# Shaping a nanobody against the Brix domain of ribosome production factor 1

The target is the Brix domain of Saccharomyces cerevisiae ribosome production factor 1, a ribosome assembly protein. The site lies mostly on beta strands, where hydrophobic side chains mix with polar groups and accessible backbone.

Target sequence: PKIFLTTNVNAKKSAYEFANILIEILPNVTFVKRKFGYKLKEISDICIKRNFTDIVIINEDKKKVTGLTFIHLPEGPTFYFKLSSFVEVKKIVGHGRPTSHIPELILNNFQTRLGQTVGRLFQSILPQNPDIEGRQVITLHNQRDYIFFRRHRYVFKDNERVGLQELGPQFTLKLKRLQRGIKE

Starting nanobody: EVQLVESGGGLVQPGGSLTLSCAASGFTDSILVSAWYRQAPGKKRELVAGIYPKGRTAYADSVKGRFTISRDNAKNSVYLQMNSLRAEDTAVYYCAAQGLSRPRGRATDYWGQGTLVTVSS

Here is the predicted structure of the unmutated complex.
Amino acid sequence: PKIFLTTNVNAKKSAYEFANILIEILPNVTFVKRKFGYKLKEISDICIKRNFTDIVIINEDKKKVTGLTFIHLPEGPTFYFKLSSFVEVKKIVGHGRPTSHIPELILNNFQTRLGQTVGRLFQSILPQNPDIEGRQVITLHNQRDYIFFRRHRYVFKDNERVGLQELGPQFTLKLKRLQRGIKE
Amino acid sequence: EVQLVESGGGLVQPGGSLTLSCAASGFTDSILVSAWYRQAPGKKRELVAGIYPKGRTAYADSVKGRFTISRDNAKNSVYLQMNSLRAEDTAVYYCAAQGLSRPRGRATDYWGQGTLVTVSS
């Protein structure tokens, strides 16, 4: 995939901090600050012409990231998720330090028809060949339509339990809108 | 909840072979990694082999080339093929897994009861 990452107009620090997380985990990402005066249709047309496969938009309001929009090009579908329960890495006790290795994606509990559709979205935007040497995994755990995002490193150590070290951040996604086309 | 049950341990002569099996039950699609550990009397428990979600494996130096870990997702089972066994391979072998528990996806470790492998003439 070739991913165009941007924000809403007039986004603040929290959106850019979240963008850095997405740059670490999404393959082939180009982040571009949202320019005032450009509508989504115009951005989509430019992205299609430049052979981008997807647009990801970070929605931020009142200095908090509140949503994520995923647009599959050239003709959709478009997914909008409300984002909640954000916990930044610094506030996670005992967290590890993430590396630039592309993580693996693990989807839990996406068996319903809607779940399968959402699962296909996440599988399509993450790399087919993650950097397994980094031992980093992103889990999307679906429980009653709330999707819990976690990032871990896994290690095998002598004299210890098999363990996942949390890397963060933590947040929850809830699908609020799914449409067949590109939103205008 | 995941439950792990090992089988296949026993007495075997040096140079012989043995296959250990680990059957998983419960919410097994939540398992991210599986591994075999072993503990000889008076020794610290050590990693033998591990297998990652996409099939990449890891081995302790002492068993490389002799042991093979594999997974059969259809049977929810993990295997350890042990070849060219040596006296120093004698230990209780434990199946281990780590996965995400419901409902919030907390990382949780799961261990089997252990199965004894004895390598002796």
């Amino acid at each position: 995939p070739k991913i165009f990452l941007t924000t809403n107009v007039n986004a603040k620090k929290s959106a850019y901090e979240f963008a850095n997380i997405l740059i670490e985990i999404l393959p082939n990402v180009t982040f571009v600050k949202r320019k005032f005066g450009y509508k989504l249709k115009e951005i989509s047309d430019i992205c299609i012409k430049r052979n981008f496969t997807d647009i990801v938009i970070i929605n931020e309001d009142k200095k908090k990231v509140t949503g994520l929009t995923f647009i599959h090009l050239p003709e959709g579908p478009t997914f909008y998720f409300k984002l909640s329960s954000f916990v930044e890495v610094k506030k996670i006790v005992g967290h590890g330090r993430p590396t630039s290795h592309i993580p693996e994606l693990i989807l839990n509990n996406f068996q319903t028809r809607l779940g399968q559709t959402v699962g296909r979205l996440f599988q399509s935007i993450l790399p087919q060949n993650p950097d397994i040497e980094g031992r980093q995994v992103i889990t999307l755990h679906n429980q009653r339509d709330y999707i819990f995002f976690r990032r871990h490193r896994y290690v095998f150590k002598d004299n210890e339990r098999v363990g996942l070290q949390e890397l963060g951040p933590q947040f929850t996604l809830k699908l609020k809108r799914l449409q067949r086309g590109i939103k205008e | 909840e995941v439950q792990l049950v090992e089988s296949g341990g026993g007495l075997v002569q040096p140079g012989g072979s043995l296959t250990l099996s680990c059957a998983a039950s419960g919410f097994t699609d939540s398992i991210l990694v599986s591994a075999w550990y072993r503990q000889a009397p008076g020794k610290k428990r050590e990693l033998v082999a591990g297998i990652y979600p996409k099939g990449r494996t890891a081995y302790a130096d002492s068993v490389k080339g002799r042991f093979t870990i594999s997974r059969d997702n259809a049977k929810n089972s993990v295997y350890l093929q042990m070849n060219s066994l040596r006296a120093e391979d004698t230990a209780v072998y434990y199946c281990a897994a780590q996965g995400l528990s419901r409902p919030r996806g907390r990382a949780t470790d799961y261990w089997g009861q252990g199965t004894l492998v004895t390598v002796s003439s």

All structures and outcomes here are computed predictions, so real binding may differ. Numbering is sequential along each chain rather than by an antibody scheme, and residues belong to the nanobody unless marked as the target's. Each trial edits the baseline, the best design so far.

## CDR3 and CDR2 at the strands

Problem 1. The starting nanobody has no reliable placement, so P103 in CDR3 has no defined partners. What does P103R do?

Solution. It is expected to help, and joins the baseline. R103 only grazes target F148, too little to explain the gain.

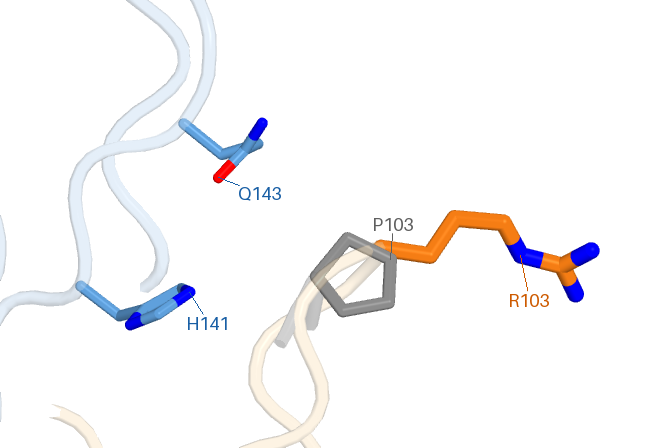
P103R near target H141 and Q143, with the old side chain gray, the new one orange and target residues blue. Each close-up shows one of several predicted models, with close polar atoms joined by dashes; the discussion ignores those that don't recur across predictions.

Problem 2. Y52 in CDR2 rests on target Y154 and hydrogen-bonds to target V155's backbone. In CDR3, G105 skims target H141, F148 and R150, and A107 skims target H152 and L164. What follows from Y52F, G105M and A107R?

Solution. Predicted affinity increases greatly, and all three are kept. F52 lies against target Y154 and V162. M105 covers target H141 and F148, its backbone hydrogen-bonding to target R150, while R107 packs against target L164 and bonds to its backbone. Longer side chains plausibly fill empty space, though no edit can be credited alone.

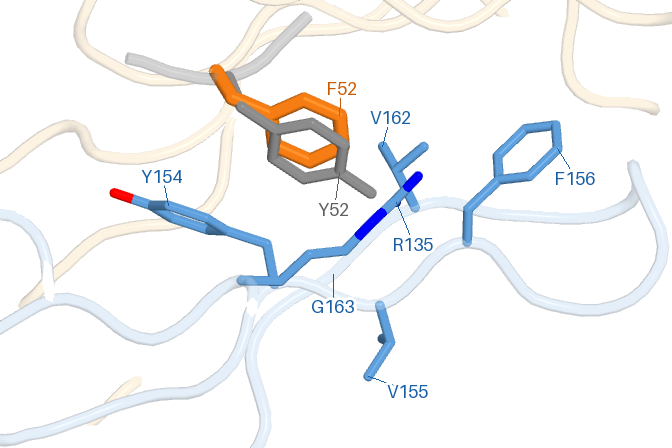
Y52F beside target Y154, V155, F156 and V162.

Problem 3. P53 in CDR2 sits on target I106 and Y154. In CDR3, Q98 meets target G163 and L164, bonding to the latter's backbone, and R102 brushes target Q143. How do P53A, Q98Y and R102L fare?

Solution. The modelled interaction gets much weaker, so the baseline stands. A53 keeps target Y154 but loses target I106, Y98 bonds to target V162's backbone instead, and L102 reaches target H141. Losing proline's rigidity and packing may contribute.

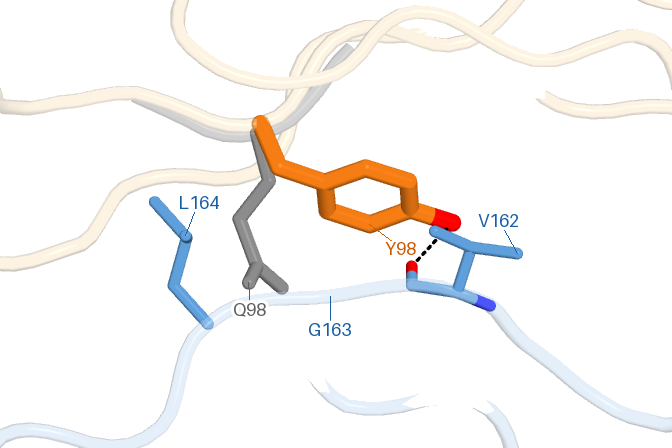
Q98Y beside target V162, G163 and L164.

Problem 4. K54 in CDR2 lightly touches target E104 and L105. What if K54G accompanies Q98Y and R102L?

Solution. This set is expected to hurt and is dropped. G54's backbone bonds to target E104, Y98 again bonds to target V162, and L102 makes only glancing contacts. Framework residues Y37 and L47 lose their packing against target R161, a possible cost.

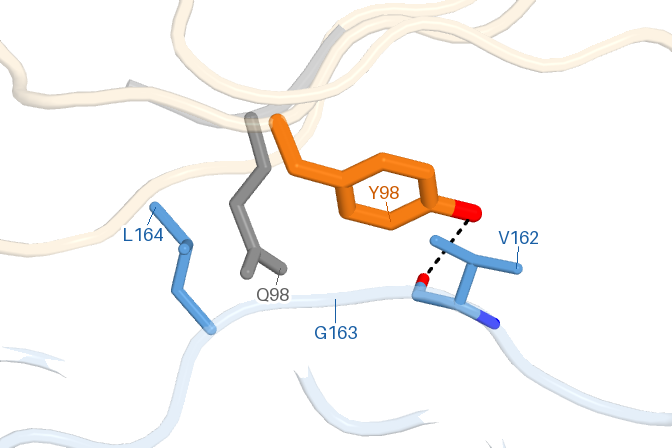
Q98Y with target V162 through L164.

## CDR1 and its neighbours

Problem 5. In CDR1, V33 nestles among target Y154, V162, G163 and L164, and A35 grazes target V162. A58 in CDR2 touches target F156, and R102 brushes target Q143. What do V33N, A35F, A58V and R102Q do?

Solution. Predicted affinity decreases sharply, no reliable placement emerges, and none is kept. Polar asparagine may suit the hydrophobic patch poorly, or phenylalanine may crowd it.

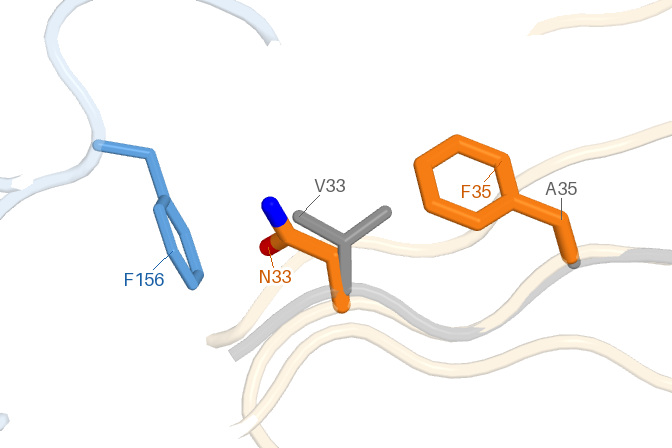
V33N and A35F near target F156, with the old binder laid onto the new pose.

Problem 6. D29 in CDR1 bonds through its backbone to target N108, and Y59 in CDR2 skims target F156 and N159. V33 and Q98 share target G163 and L164. What about D29S, V33Y, Y59I and Q98L?

Solution. The modelled interaction is about unchanged, and the baseline stays. S29 keeps the backbone bond, Y33 meets target V162, and I59 has no lasting partner. L98 lines target V162 through L164, perhaps offsetting glutamine's lost hydrogen bond.

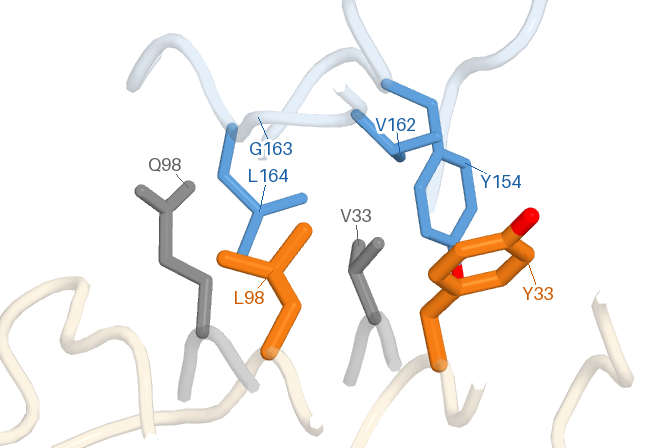
Q98L and V33Y beside target Y154 and V162 through L164.

Problem 7. Given D29's backbone bond to target N108, what does D29Y alone do?

Solution. Predicted affinity holds level, and the edit is not adopted. Y29 retains that bond, adds one to target N109, and lies against target N108, N109 and H141. Extra contacts need not improve a design.

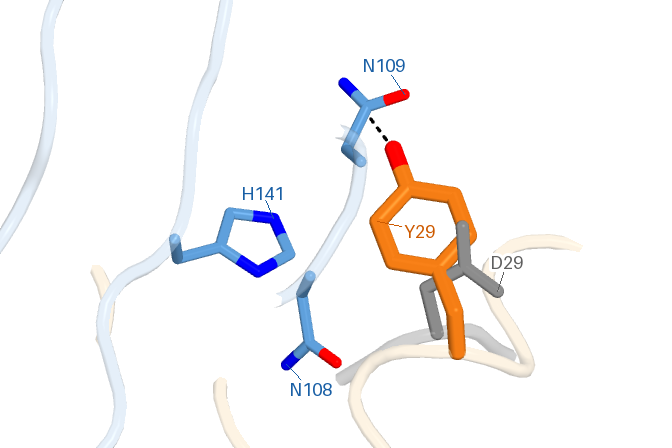
D29Y beside target N108, N109 and H141.

Problem 8. F27 in CDR1 and R102 both brush target Q143, G50 in CDR2 grazes target V162, and Q98 bonds to target L164. How do F27L, G50L, Q98Y and R102T fare?

Solution. They are expected to hurt badly and are discarded. Without a dependable pose the cause is uncertain, though leucine may not fit where glycine sits.

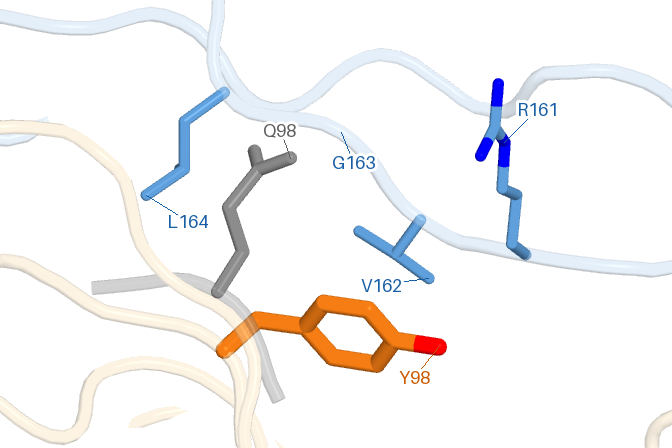
Q98Y near target R161 through L164.

Problem 9. The backbone of R104 in CDR3 bonds to target R150, while D29, P53 and Q98 have the partners described above. What follows from D29F, P53A, Q98Y and R104D?

Solution. The modelled interaction gets weaker, leaving the baseline in place. F29 packs much as Y29 does, but A53 loses target Y154 and Y98 touches only target V162. Both D104 and M105 lack the backbone bonds to target R150, suggesting that loop geometry outweighs an attractive charge.

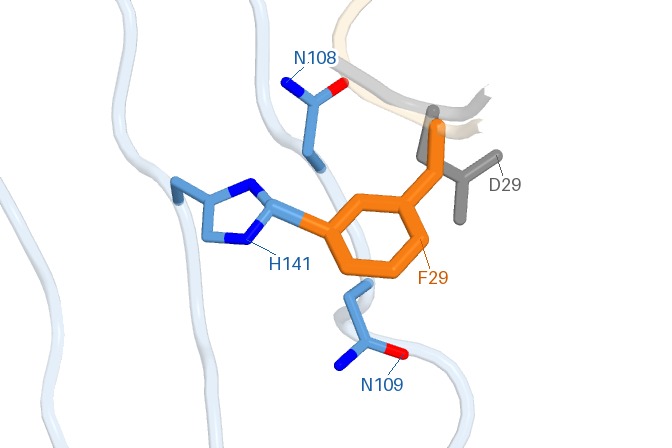
D29F beside target N108, N109 and H141.

## The rim of the site

Problem 10. K54 only skims target E104 and L105. Does K54G alone matter?

Solution. Predicted affinity probably decreases, so lysine stays. G54 just grazes target E104. Losing a positive charge near that glutamate, or loosening the loop, could be responsible.

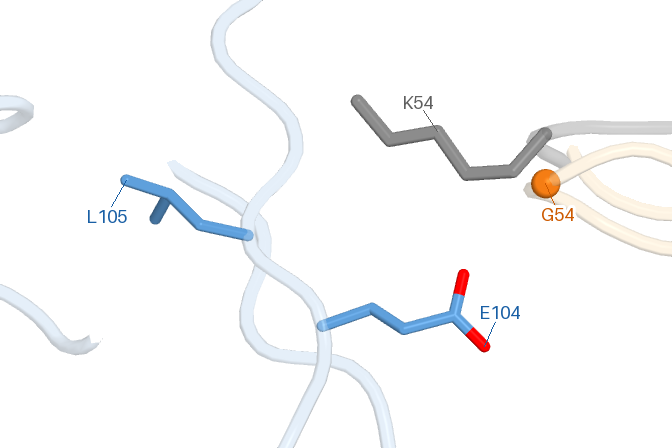
K54G near target E104 and L105.

Problem 11. R102 makes glancing contact with target Q143. What does R102F do?

Solution. It is expected to make little difference and is not kept. F102 rests on target Q143 and bonds to it through the backbone, but packing lost at L32, V33 and Q98 may cancel this.

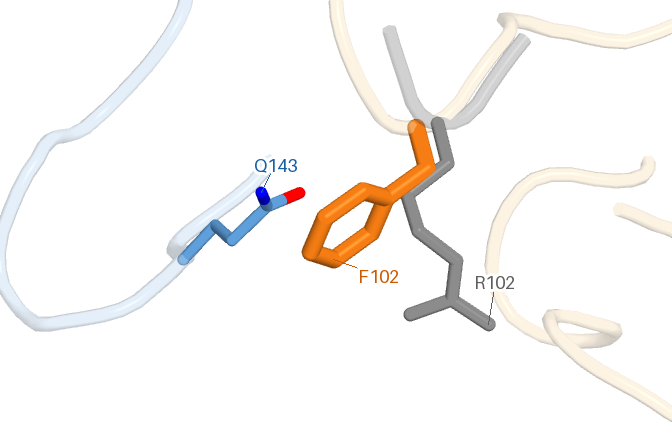
R102F beside target Q143.

Problem 12. F27 also brushes target Q143. What about F27S?

Solution. The modelled interaction probably gets weaker, so phenylalanine remains. S27 has no steady partner. With so little direct contact at stake, the ring may serve to support CDR1's shape.

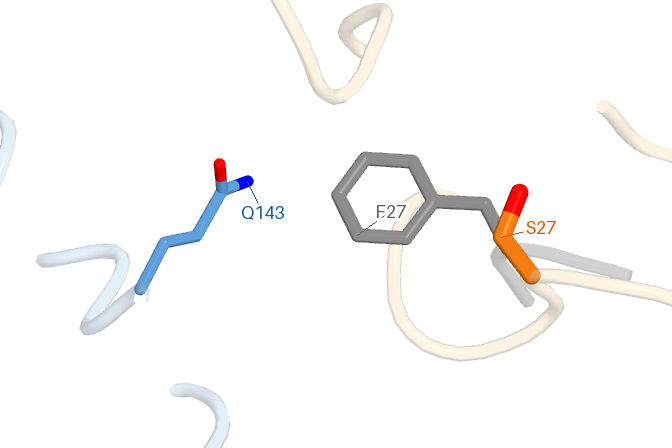
F27S near target Q143.

## The patches around target Y154 and H141

Problem 13. V33 and P53 both touch target Y154, and L100 in CDR3 leans on target R150. How do V33L, P53Y and L100Q fare?

Solution. Predicted affinity decreases, and the set is dropped. The pose shifts: L33 meets target F156, V162 and G163, Y53 keeps target I106, and Q100 bonds to target T139. Y37 loses target R161 and V162, suggesting that the edits unseat the framework.

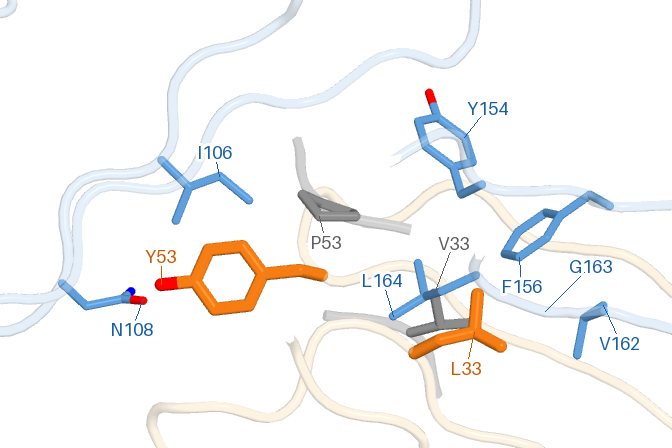
V33L and P53Y near target I106, Y154, F156 and V162.

Problem 14. M105 covers target H141 and F148, with a backbone bond to target R150. What does M105Q do?

Solution. Predicted affinity barely moves, and methionine stays. Q105 preserves these contacts and also packs against target R150, so reach may matter more than hydrophobicity.

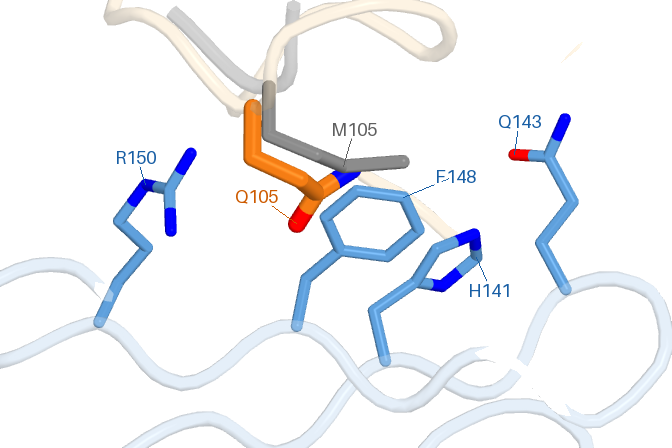
M105Q beside target H141, F148 and R150.

Problem 15. V33 and F52 share target Y154 and V162, R107 holds target L164, and F27 skims target Q143. What follows from F27I, V33W, F52I and R107Y?

Solution. The modelled interaction gets far weaker, with no trustworthy placement, and the edits are rejected. Reshaping several central contacts together may spoil the fit.

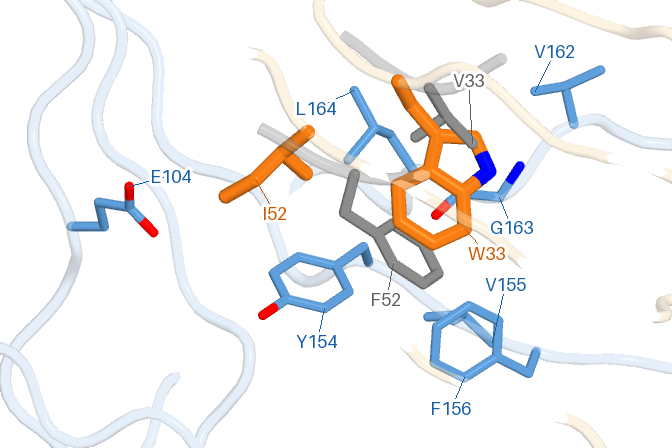
V33W and F52I near target Y154, F156, V162 and L164.

Problem 16. D29 bonds to target N108, which its CDR1 neighbour S30 grazes. A58 touches target F156, and R102 brushes target Q143. What do D29A, S30I, A58V and R102L do?

Solution. The modelled interaction gets stronger, and all four enter the baseline. A29 loses steady contact, but I30 spans target N108, T139 and H141, V58 retains target F156, and L102 reaches target H141. L100 gains target T139 and H152. Broader nonpolar packing is a plausible shared cause.

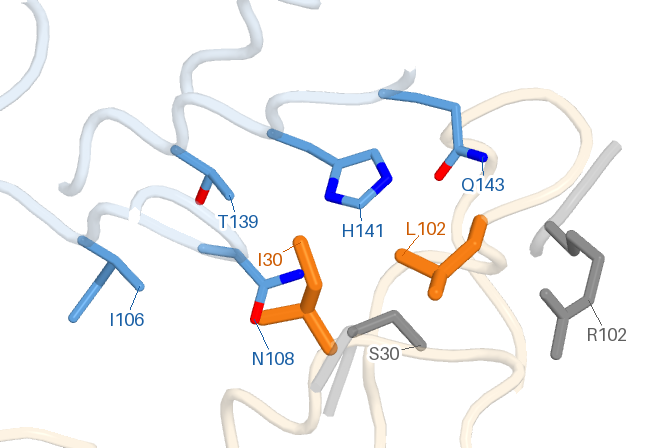
S30I and R102L near target N108, T139, H141 and Q143.

## Backbone contacts of CDR2 and CDR3

Problem 17. V58 rests on target F156, Q98 bonds to target L164, and R104 bonds to target R150. What about V58I, Q98Y and R104N?

Solution. No clear change is expected, so the baseline holds. I58 keeps target F156, Y98 bonds to target V162's backbone, and N104 only skims target R150. Gains and losses may balance.

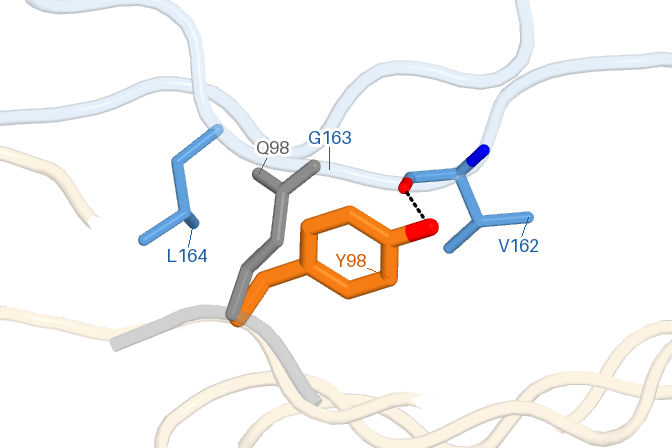
Q98Y alongside target V162, G163 and L164.

Problem 18. Q98 lies along target G163 and L164. What does Q98Y do by itself?

Solution. Predicted affinity stays about the same, and glutamine is retained. Y98 keeps that packing but trades the backbone bond from target L164 to V162. This suggests that the earlier losses involving Q98Y owe more to its companion edits, although the baseline differs.

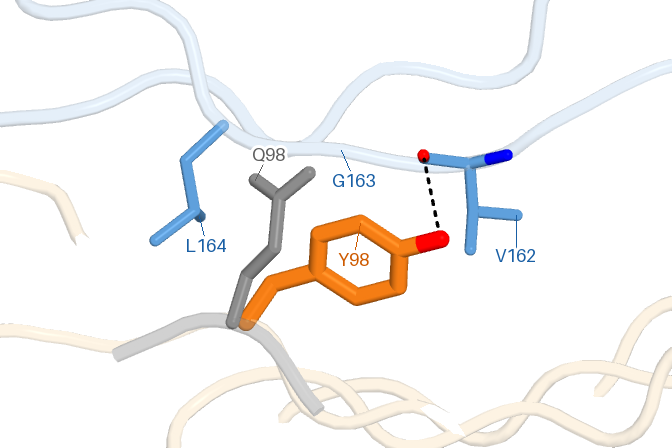
Q98Y next to target V162 through L164.

Problem 19. P53 sits on target I106 and Y154. R56 in CDR2 bonds to target I132's backbone, near the like-charged target R135, and M105 covers target H141, F148 and R150. How do P53K, R56H and M105I fare?

Solution. They are expected to hurt severely and are discarded. No reliable pose remains to explain why, but losing proline's constraint or methionine's reach could contribute.

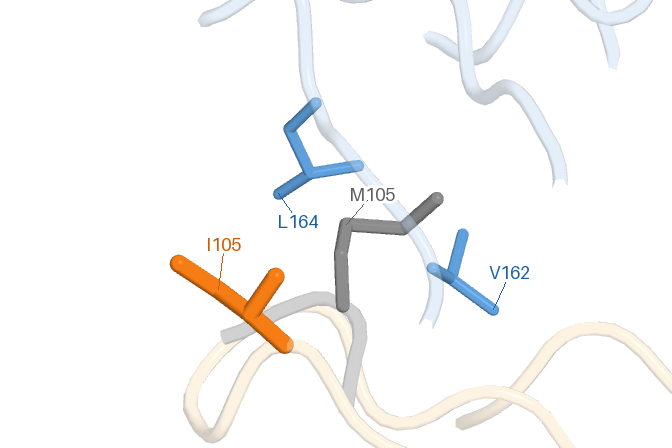
M105I near target V162 and L164, with the old binder laid onto the new pose.

## The whole interface

The best design comes from trial 16 and carries D29A, S30I, Y52F, A58V, R102L, P103R, G105M and A107R. Its predicted affinity is far above the starting nanobody's, and its interface is modelled with moderate confidence.

Final nanobody: EVQLVESGGGLVQPGGSLTLSCAASGFTAIILVSAWYRQAPGKKRELVAGIFPKGRTVYADSVKGRFTISRDNAKNSVYLQMNSLRAEDTAVYYCAAQGLSLRRMRRTDYWGQGTLVTVSS

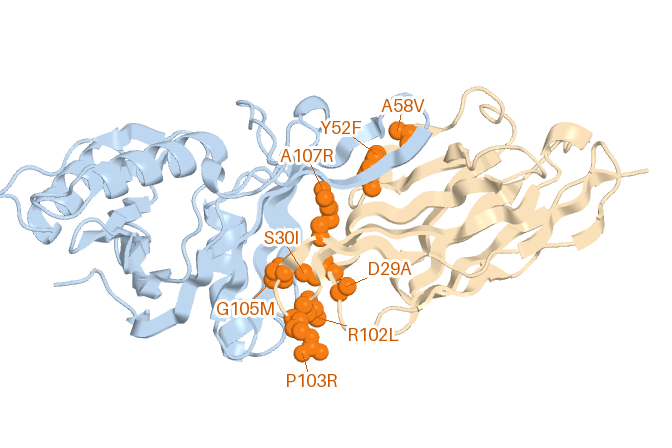
The final complex, with the target pale blue, the binder pale orange and side chains that differ from the start as orange spheres.

The predictions favor covering two patches. Around target Y154, F156, V162 and L164, they favor hydrophobic V33, F52, P53 and V58, supported by framework L47, with Y37, Q98 and R107 hydrogen-bonding to target backbone. Around target T139, H141, F148 and R150, they favor aliphatic I30, L100 and L102, plus a long, unbranched methionine or glutamine at 105. Most of these preferences rest on grouped edits or contacts alone. Single edits support arginine at 103 and probably retaining F27 and K54.

Aromatic rings at 29, 98 or 102 bring no predicted gain on their own. The predictions disfavor every combination that replaces P53 or enlarges A35 or G50, and most that replace V33, so those residues are best left alone.